A nanobody against a diguanylate cyclase

The surface we followed lay on a diguanylate cyclase from Pseudomonadota, where two helical stretches and the loop between them formed the patch covered by the nanobody. The structures and changes in binding described here all came from computation, and none was measured.

The target sequence was: MNRTEQFRLLAKYNEWMNLKLYEAAASLPAEARQAERGAFFGSLHGTLQHIVAADTIWLRRFGSHARFADVLADCTALPQPPSLQGEEMEFEAMRARRVFLDRQILQWTDALGEDDLDQTLQYRSMNGSPGSRPMDGLLLHFFNHQTHHRGQATTLLSQAGADVGATDLLILVADI

The starting nanobody was: EVQLVESGGGLVQAGGSLRLSCVASGISVSNAFLAWYRQPPGNERDWVATIFRSFKLYADSVKGRFTVSRDNAKNTLYLQMNSLEPEDTATYYCWDLISGIWGQGTLVTVSS

Predicted complex (target, then binder):
């Protein structure tokens, strides 16, 4: 499995997991999603909102690269999140944003070539500082960050009595 | 200041059609992340549809019957509702994600 195939697999895993997480979250009353539970971003809602904000920030940065400007044009049209917590979003609006982002990620990873992964991305951090990093490392960060915070979200869902079901990436890896 | 004004609600028999409008000011519908919600009598608001540029998404209960669209020249969001059922009876609201602003709502009543 080459790097582009690995990132396409991670994109499919992200969509698969996000659909299940948001379905489980939708089964809870709004008060249960918003309850302060001491998580890193406070609540289940805050955790999901952070993932959406972080993904939006990164997809806008990736879309600033000439190679991805067309395929990610709709992501760069989104407003910049005001913070890592993101803007306040009503749950169904956030879910619709999540579906939109995941479709963009699938289209983007389908367009990736191995040569694209060898390039450097120039970008600015939220405080305006310049960044310059290898594209393949940034994609690893992008998908790893989602999985890290989804781990927090699945814990909060389980504690609230919602069942997410299977979470193993292994399920999507072909049996040889 | 962002304002959203819904119109086009009314009484319709089951199986009928209506087209709702949401006229926006203070934002451009061409680049706004917009949604339709509905509030059935005695219930909470339910999400119906979302539109952002070419992206559209529908609740399962309305998929295939409702179509969201916009007219950028009129700065207006539309909801075309076909094959209406009594369960579609609700006050319909448009919502702008960025501003958090709701419209005032338009009542749709579907008689059996």
């Amino acid at each position: 499995m080459n790097r582009t195939e690995q990132f396409r697999l991670l994109a499919k895993y992200n969509e698969w997991m996000n659909l299940k997480l948001y379905e489980a979250a939708a089964s809870l009353p709004a008060e249960a999603r918003q309850a302060e539970r001491g998580a890193f971003f406070g609540s289940l809602h805050g955790t999901l909102q952070h993932i959406v904000a972080a993904d939006t920030i990164w997809l806008r940065r990736f879309g600033s690269h000439a190679r991805f400007a067309d395929v990610l044009a709709d992501c760069t049209a989104l407003p910049q999140p005001p913070s890592l917590q993101g803007e306040e979003m009503e749950f169904e609006a956030m879910r619709a944003r999540r579906v939109f982002l995941d479709r963009q990620i699938l289209q983007w990873t389908d367009a990736l070539g191995e040569d694209d992964l060898d390039q450097t991305l120039q970008y600015r951090s939220m405080n305006g500082s310049p960044g310059s990093r290898p594209m393949d490392g940034l994609l690893l960060h992008f998908f790893n960050h989602q999985t890290h915070h989804r781990g927090q979200a699945t814990t909060l869902l389980s504690q609230a009595g919602a069942d997410v079901g299977a979470t193993d990436l292994l399920i999507l890896v072909a049996d040889i | 200041e962002v304002q959203l004004v819904e119109s086009g609600g009314g009484l319709v028999q089951a199986g009928g059609s209506l087209r709702l409008s949401c006229v926006a000011s203070g934002i451009s519908v061409s680049n706004a992340f917009l949604a339709w919600y509905r509030q059935p009598p005695g219930n909470e608001r339910d999400w119906v549809a979302t539109i952002f540029r070419s992206f559209k998404l529908y609740a399962d209960s309305v998929k295939g019957r409702f179509t969201v669209s916009r007219d950028n020249a009129k700065n207006t969001l539309y909801l075309q509702m076909n094959s209406l059922e009594p369960e579609d009876t609700a006050t319909y609201y448009c919502w702008d994600l960025i501003s958090g602003i709701w419209g005032q709502g338009t009542l749709v009543t579907v008689s059996s």

Residues were numbered sequentially along each chain, with no antibody numbering scheme. Every substitution was made in the nanobody, and each variant was compared with the running best, which at first was the starting design.

Variant 1. We began in CDR2 with S54V, which traded a small polar side chain for a branched, nonpolar one. The model could not place the starting nanobody reliably, so the serine had no known partners. The variant scored below the start and was dropped. Its placement was just as uncertain, leaving no contacts to explain the decline.

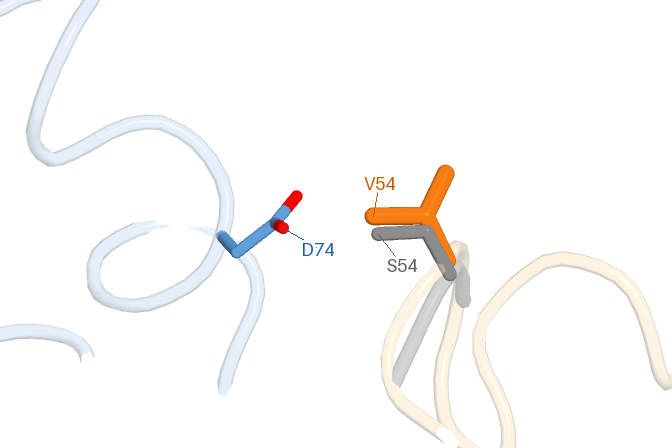
The S54V substitution is shown with target D74, with the old side chain in gray, the new one in orange and the target in blue. In every panel, a dashed line is a polar contact in that particular model; a bond that most other predictions lack is treated as absent in the text.

Variant 2. I98N put a polar amide into CDR3, in place of an isoleucine whose contacts were likewise unknown. Predicted binding was far stronger, and this became the running best. The nanobody now took up a defined position, with N98 against P79 in the target's loop. That contact seemed too modest to explain so much. Possibly a polar residue suited this spot, or the shape of CDR3, better than a greasy one.

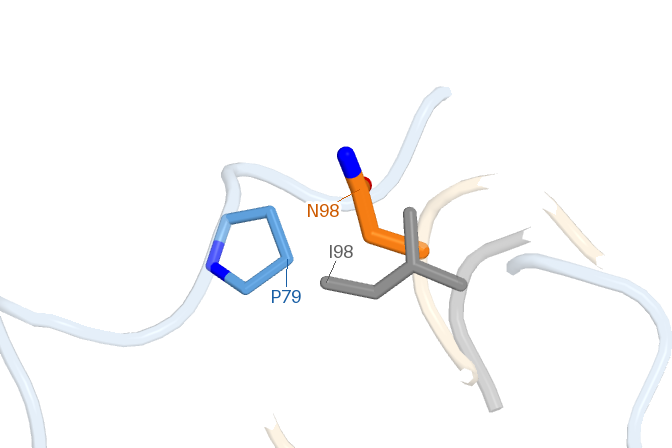
The I98N substitution is shown with target P79.

Variant 3. F55M replaced a CDR2 phenylalanine that rested against target A96, V99, F100 and R103. By the model, this variant was much less likely to bind, and F55 stayed. The complex no longer had a dependable arrangement. Methionine is hydrophobic too, but its flexible chain probably could not cover this stretch of helix as a flat ring did.

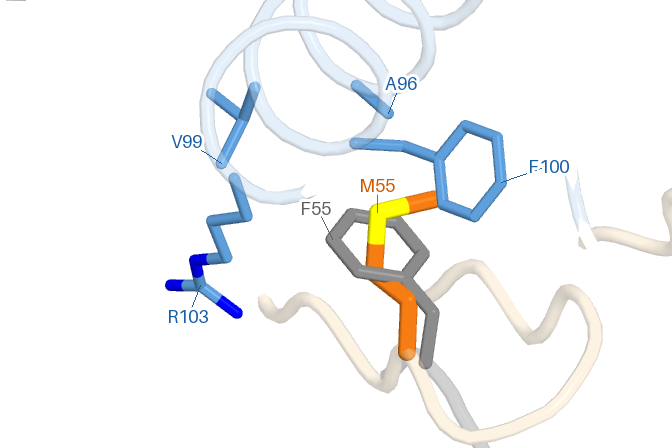
The F55M substitution, laid onto the earlier design's pose, is shown with target A96, V99, F100 and R103.

Variant 4. Nearby in CDR2, L57G removed a side chain that lay against target A96 and V99. The variant scored far below the running best and was set aside. The model could not settle on where it sat. Glycine presumably left these nonpolar residues uncovered, and it may also have loosened the nanobody's backbone.

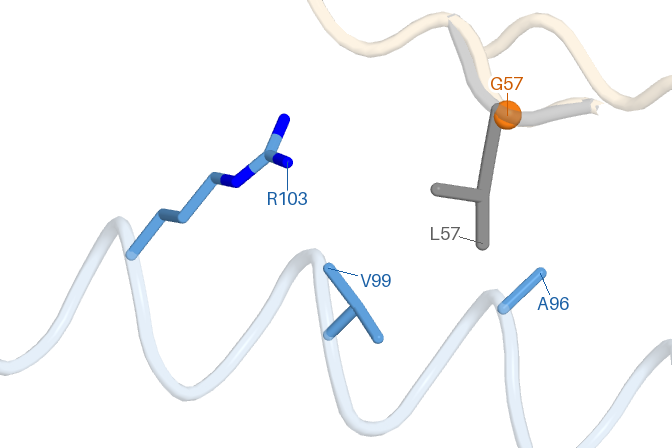
The L57G substitution, laid onto the earlier design's pose, is shown with target A96, V99 and R103.

Variant 5. In CDR1, F33W enlarged an aromatic residue that touched target R97 and F100. The model judged this variant much more likely to bind, and it became the running best, carrying N98 with it. Tryptophan kept both partners and also reached target L78 and A96. Its double ring apparently filled more of the space between the target's loop and helix, burying additional nonpolar surface.

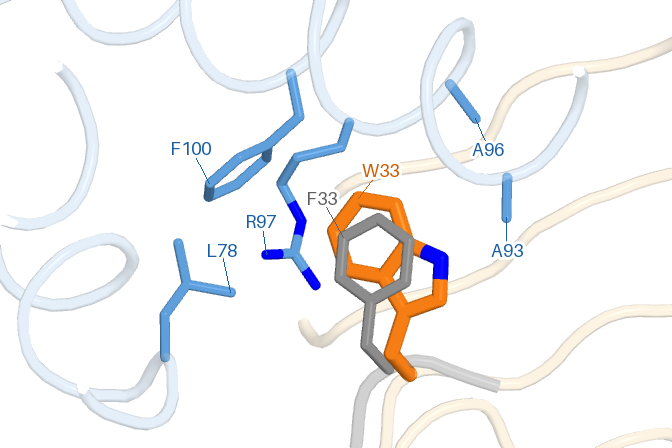
The F33W substitution is shown with target L78, A93, A96, R97 and F100.

Variant 6. L97D introduced a negative charge into CDR3, where the leucine had leaned on target M89. Predicted binding was weaker, so the leucine was retained. The aspartate did form a salt bridge with the target's R97, but the M89 contact disappeared, and the nanobody's framework residue Y37 stopped packing against target E90. The ion pair probably did not repay the lost packing and the cost of drawing a charge out of water.

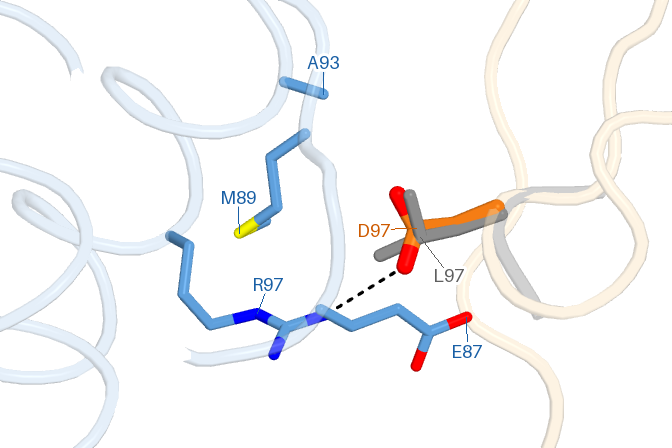
The L97D substitution is shown with target E87, M89, A93 and R97.

Variant 7. N98T exchanged one small polar residue for another in CDR3. In the running best, the asparagine only grazed target P79 and E87. The variant scored about level and was not adopted. Threonine made no lasting contact with the target, which suggested that the asparagine's light contacts contributed little.

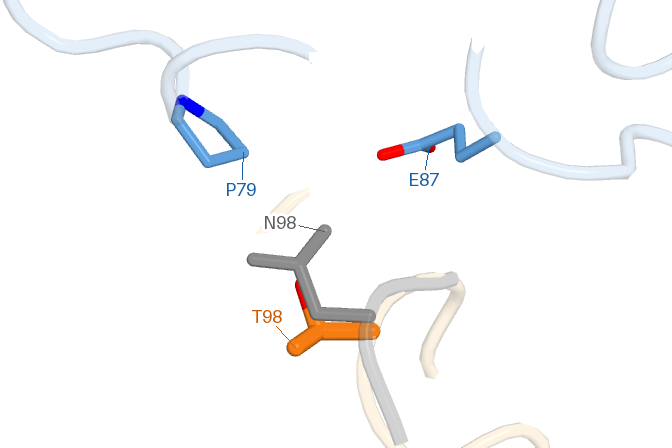
The N98T substitution is shown with target P79 and E87.

Variant 8. N98D kept the shape of that asparagine, at the fringe of target P79 and E87, but gave it a charge. Predicted binding was essentially unchanged, and N98 remained. The aspartate lay close to target E87, which is also negative. Perhaps the site was open enough for water to soften the repulsion.

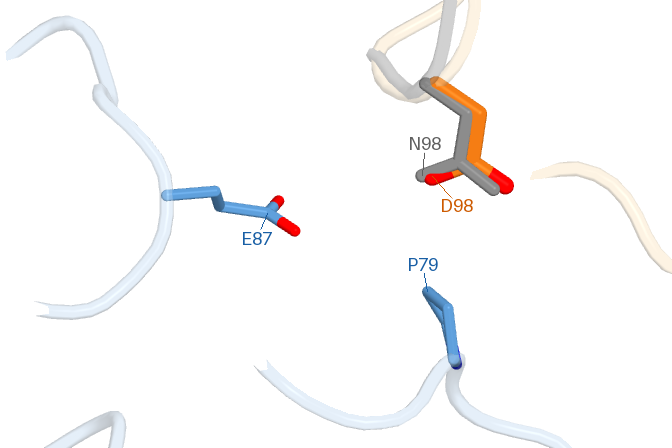
The N98D substitution is shown with target P79 and E87.

Variant 9. N98I restored the original isoleucine, now with W33 present, in place of the asparagine that brushed target P79 and E87. This variant was less likely to bind, by the model, and was discarded. Isoleucine nestled against P79, so the contacts did not explain the loss. Since asparagine, threonine and aspartate had fared alike, the earlier gain probably came from removing isoleucine more than from any particular new interaction.

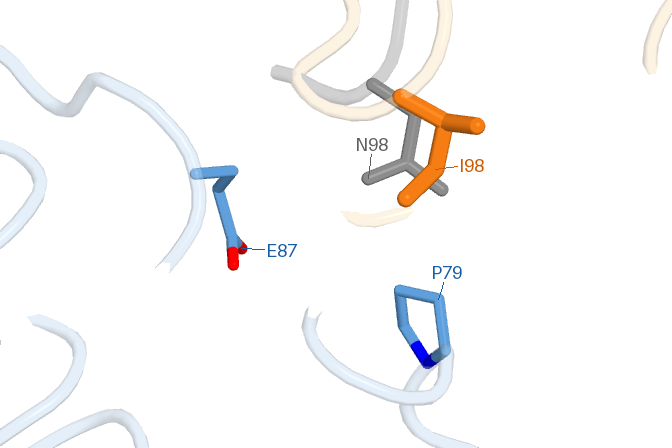
The N98I substitution is shown with target P79 and E87.

Variant 10. F52Y added a hydroxyl to a CDR2 ring that sat against target A77, L78 and F100. The model found it about as likely to bind as the running best, which stayed in place. Tyrosine packed against target D74, L78 and F100 and made hydrogen bonds to the backbone of D74 and L78. Those bonds may only have offset the ones the hydroxyl gave up with water, while the ring did much the same work as before.

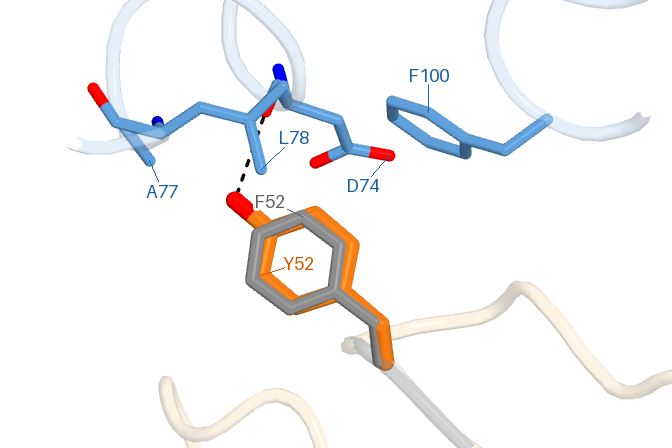
The F52Y substitution is shown with target D74, A77, L78 and F100.

Variant 11. L57I moved the branch point of the CDR2 leucine that covered target A96 and V99. It scored below the running best and went no further. Isoleucine touched the same residues, so the partners alone gave no explanation. Branching nearer the backbone may have made for a poorer fit, though the cost was smaller than that of removing the side chain.

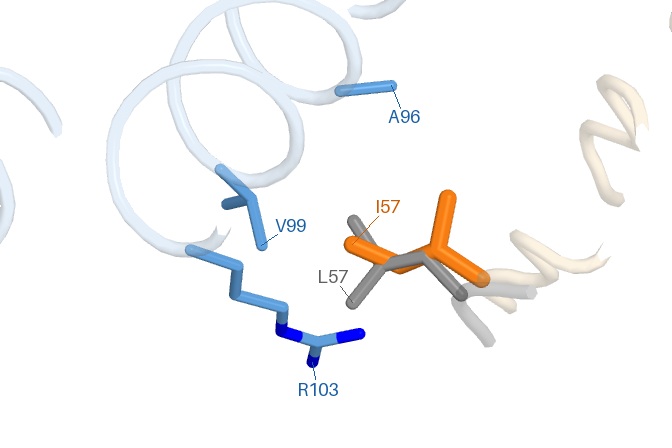
The L57I substitution is shown with target A96, V99 and R103.

Variant 12. F55M was tried again, this time alongside W33, with the phenylalanine lying against target V99, F100 and R103. Predicted binding fell steeply, and F55 was kept. Once more the nanobody had no reliable placement. The added packing from W33 apparently could not make up for losing this ring.

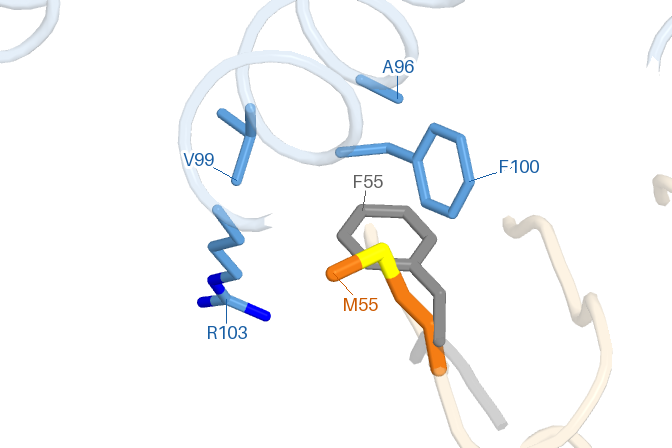
The F55M substitution is shown with target A96, V99, F100 and R103.

Variant 13. F55Y preserved the ring that met target V99, F100 and R103, and added a hydroxyl at its tip. The variant scored far below the running best and was rejected. No trustworthy arrangement emerged, so the cause was uncertain. The hydroxyl may have lacked room or a partner here, even though the same addition had been tolerated at nanobody position 52.

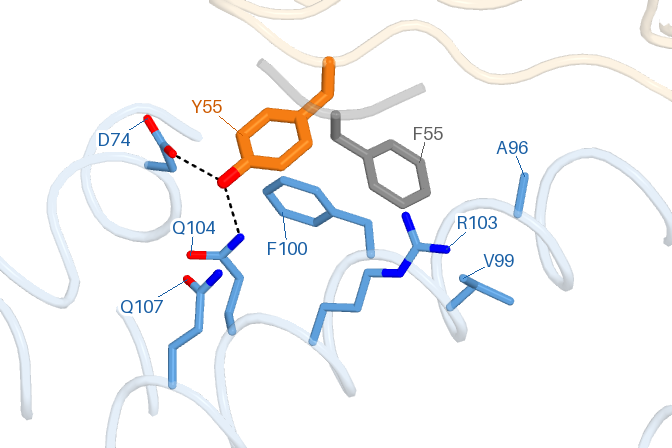
The F55Y substitution is shown with target D74, A96, V99, F100, R103, Q104 and Q107.

Variant 14. F55L put a branched aliphatic side chain in place of that same ring beside target V99, F100 and R103. By the model it was far less likely to bind, and the running best stood. Its position on the target was again unresolved. Taken with methionine and tyrosine, this suggested that the site needed phenylalanine's particular shape, flat and nonpolar to the tip.

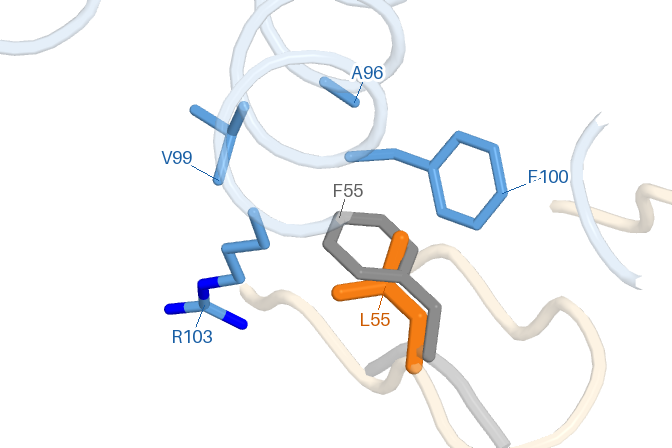
The F55L substitution is shown with target A96, V99, F100 and R103.

Variant 15. Back in CDR1, W33Y changed the tryptophan that spanned target L78, A96, R97 and F100. Predicted binding was much weaker, so W33 remained. The model could not dock this variant with any certainty. Tyrosine's single ring probably covered too little, and since phenylalanine had supported a defined complex here, the hydroxyl may have been a further burden.

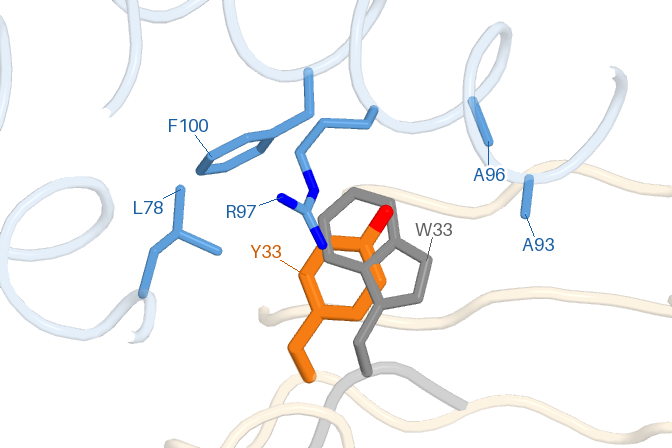
The W33Y substitution is shown with target L78, A93, A96, R97 and F100.

Variant 16. W33Q offered a flexible polar side chain in place of the tryptophan among target L78, A96, R97 and F100. It scored far below the running best and was not carried forward. Glutamine formed hydrogen bonds to target R97 and to the backbone of target A93. These were apparently a poor exchange for a broad ring lying on a largely nonpolar surface.

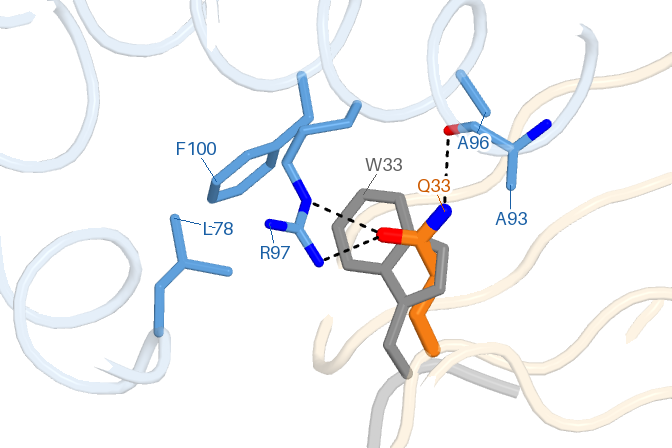
The W33Q substitution is shown with target L78, A93, A96, R97 and F100.

Variant 17. F52L swapped the CDR2 ring next to target A77, L78 and F100 for a smaller hydrophobic group. The model rated it much less likely to bind, and F52 was retained. The complex lost its well-defined geometry. Because tyrosine had been accepted, the likely problem was leucine's shorter reach and lack of a flat face.

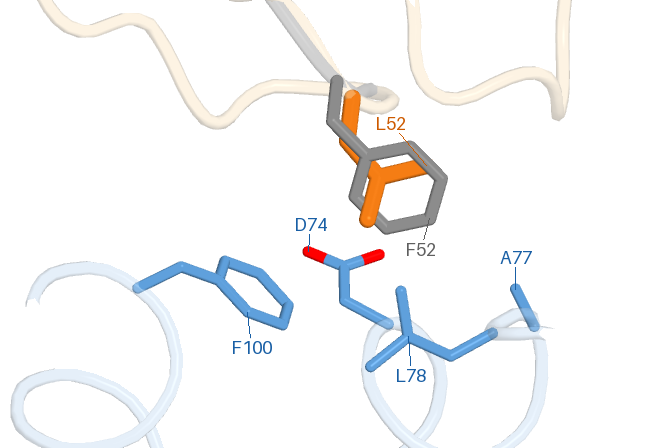
The F52L substitution is shown with target D74, A77, L78 and F100.

Variant 18. F52N made the same position, against target A77, L78 and F100, both small and polar. Predicted binding was far weaker, and the running best was unchanged. This variant could not be placed reliably either. Both aromatic residues had supported the complex and neither replacement without a ring had, so the ring appeared to be what mattered.

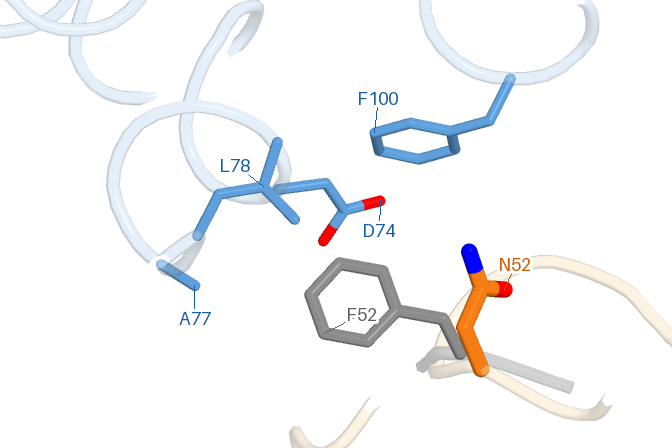
The F52N substitution is shown with target D74, A77, L78 and F100.

The best design overall was variant 5, which combined I98N and F33W. Its predicted binding was far stronger than that of the start, and the model placed its interface with confidence.

Its sequence was: EVQLVESGGGLVQAGGSLRLSCVASGISVSNAWLAWYRQPPGNERDWVATIFRSFKLYADSVKGRFTVSRDNAKNTLYLQMNSLEPEDTATYYCWDLNSGIWGQGTLVTVSS

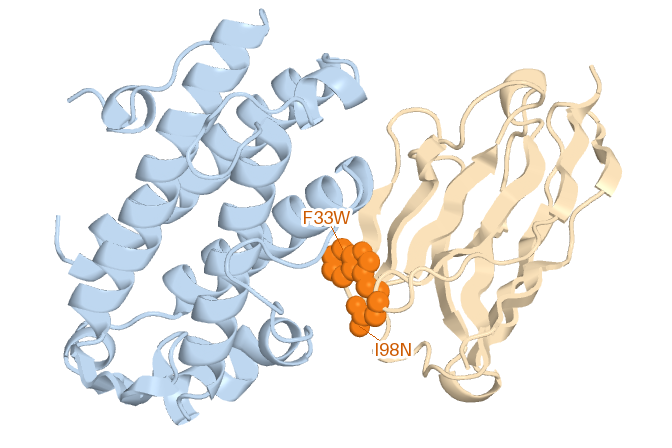
The whole final complex is shown with the target in pale blue, the nanobody in pale orange and the side chains that differ from the start as orange spheres.

So what did this target want? The predictions favored aromatic side chains gathered around its F100. These were tryptophan at nanobody position 33, which also reached target L78, A96 and R97; phenylalanine or tyrosine at 52, against target L78; and phenylalanine at 55, against target V99 and R103. Leucine was preferred at nanobody position 57, over target A96 and V99, and at 97, beside target M89. At nanobody position 98, any of the small polar residues tried served about equally well.

Other nanobody residues completed the modelled interface, although none was varied. R53 formed a salt bridge with target D74 and touched A77, Y37 made a hydrogen bond to target E90, and W47, T50 and W95 met target E92, A96 and A93, respectively.

The predictions argued against shrinking or removing the rings around target F100, against tyrosine at nanobody position 33 or 55, against glycine or isoleucine at 57, and against isoleucine at 98. Above all, they favored keeping close nonpolar packing over trading it for a hydrogen bond or a salt bridge.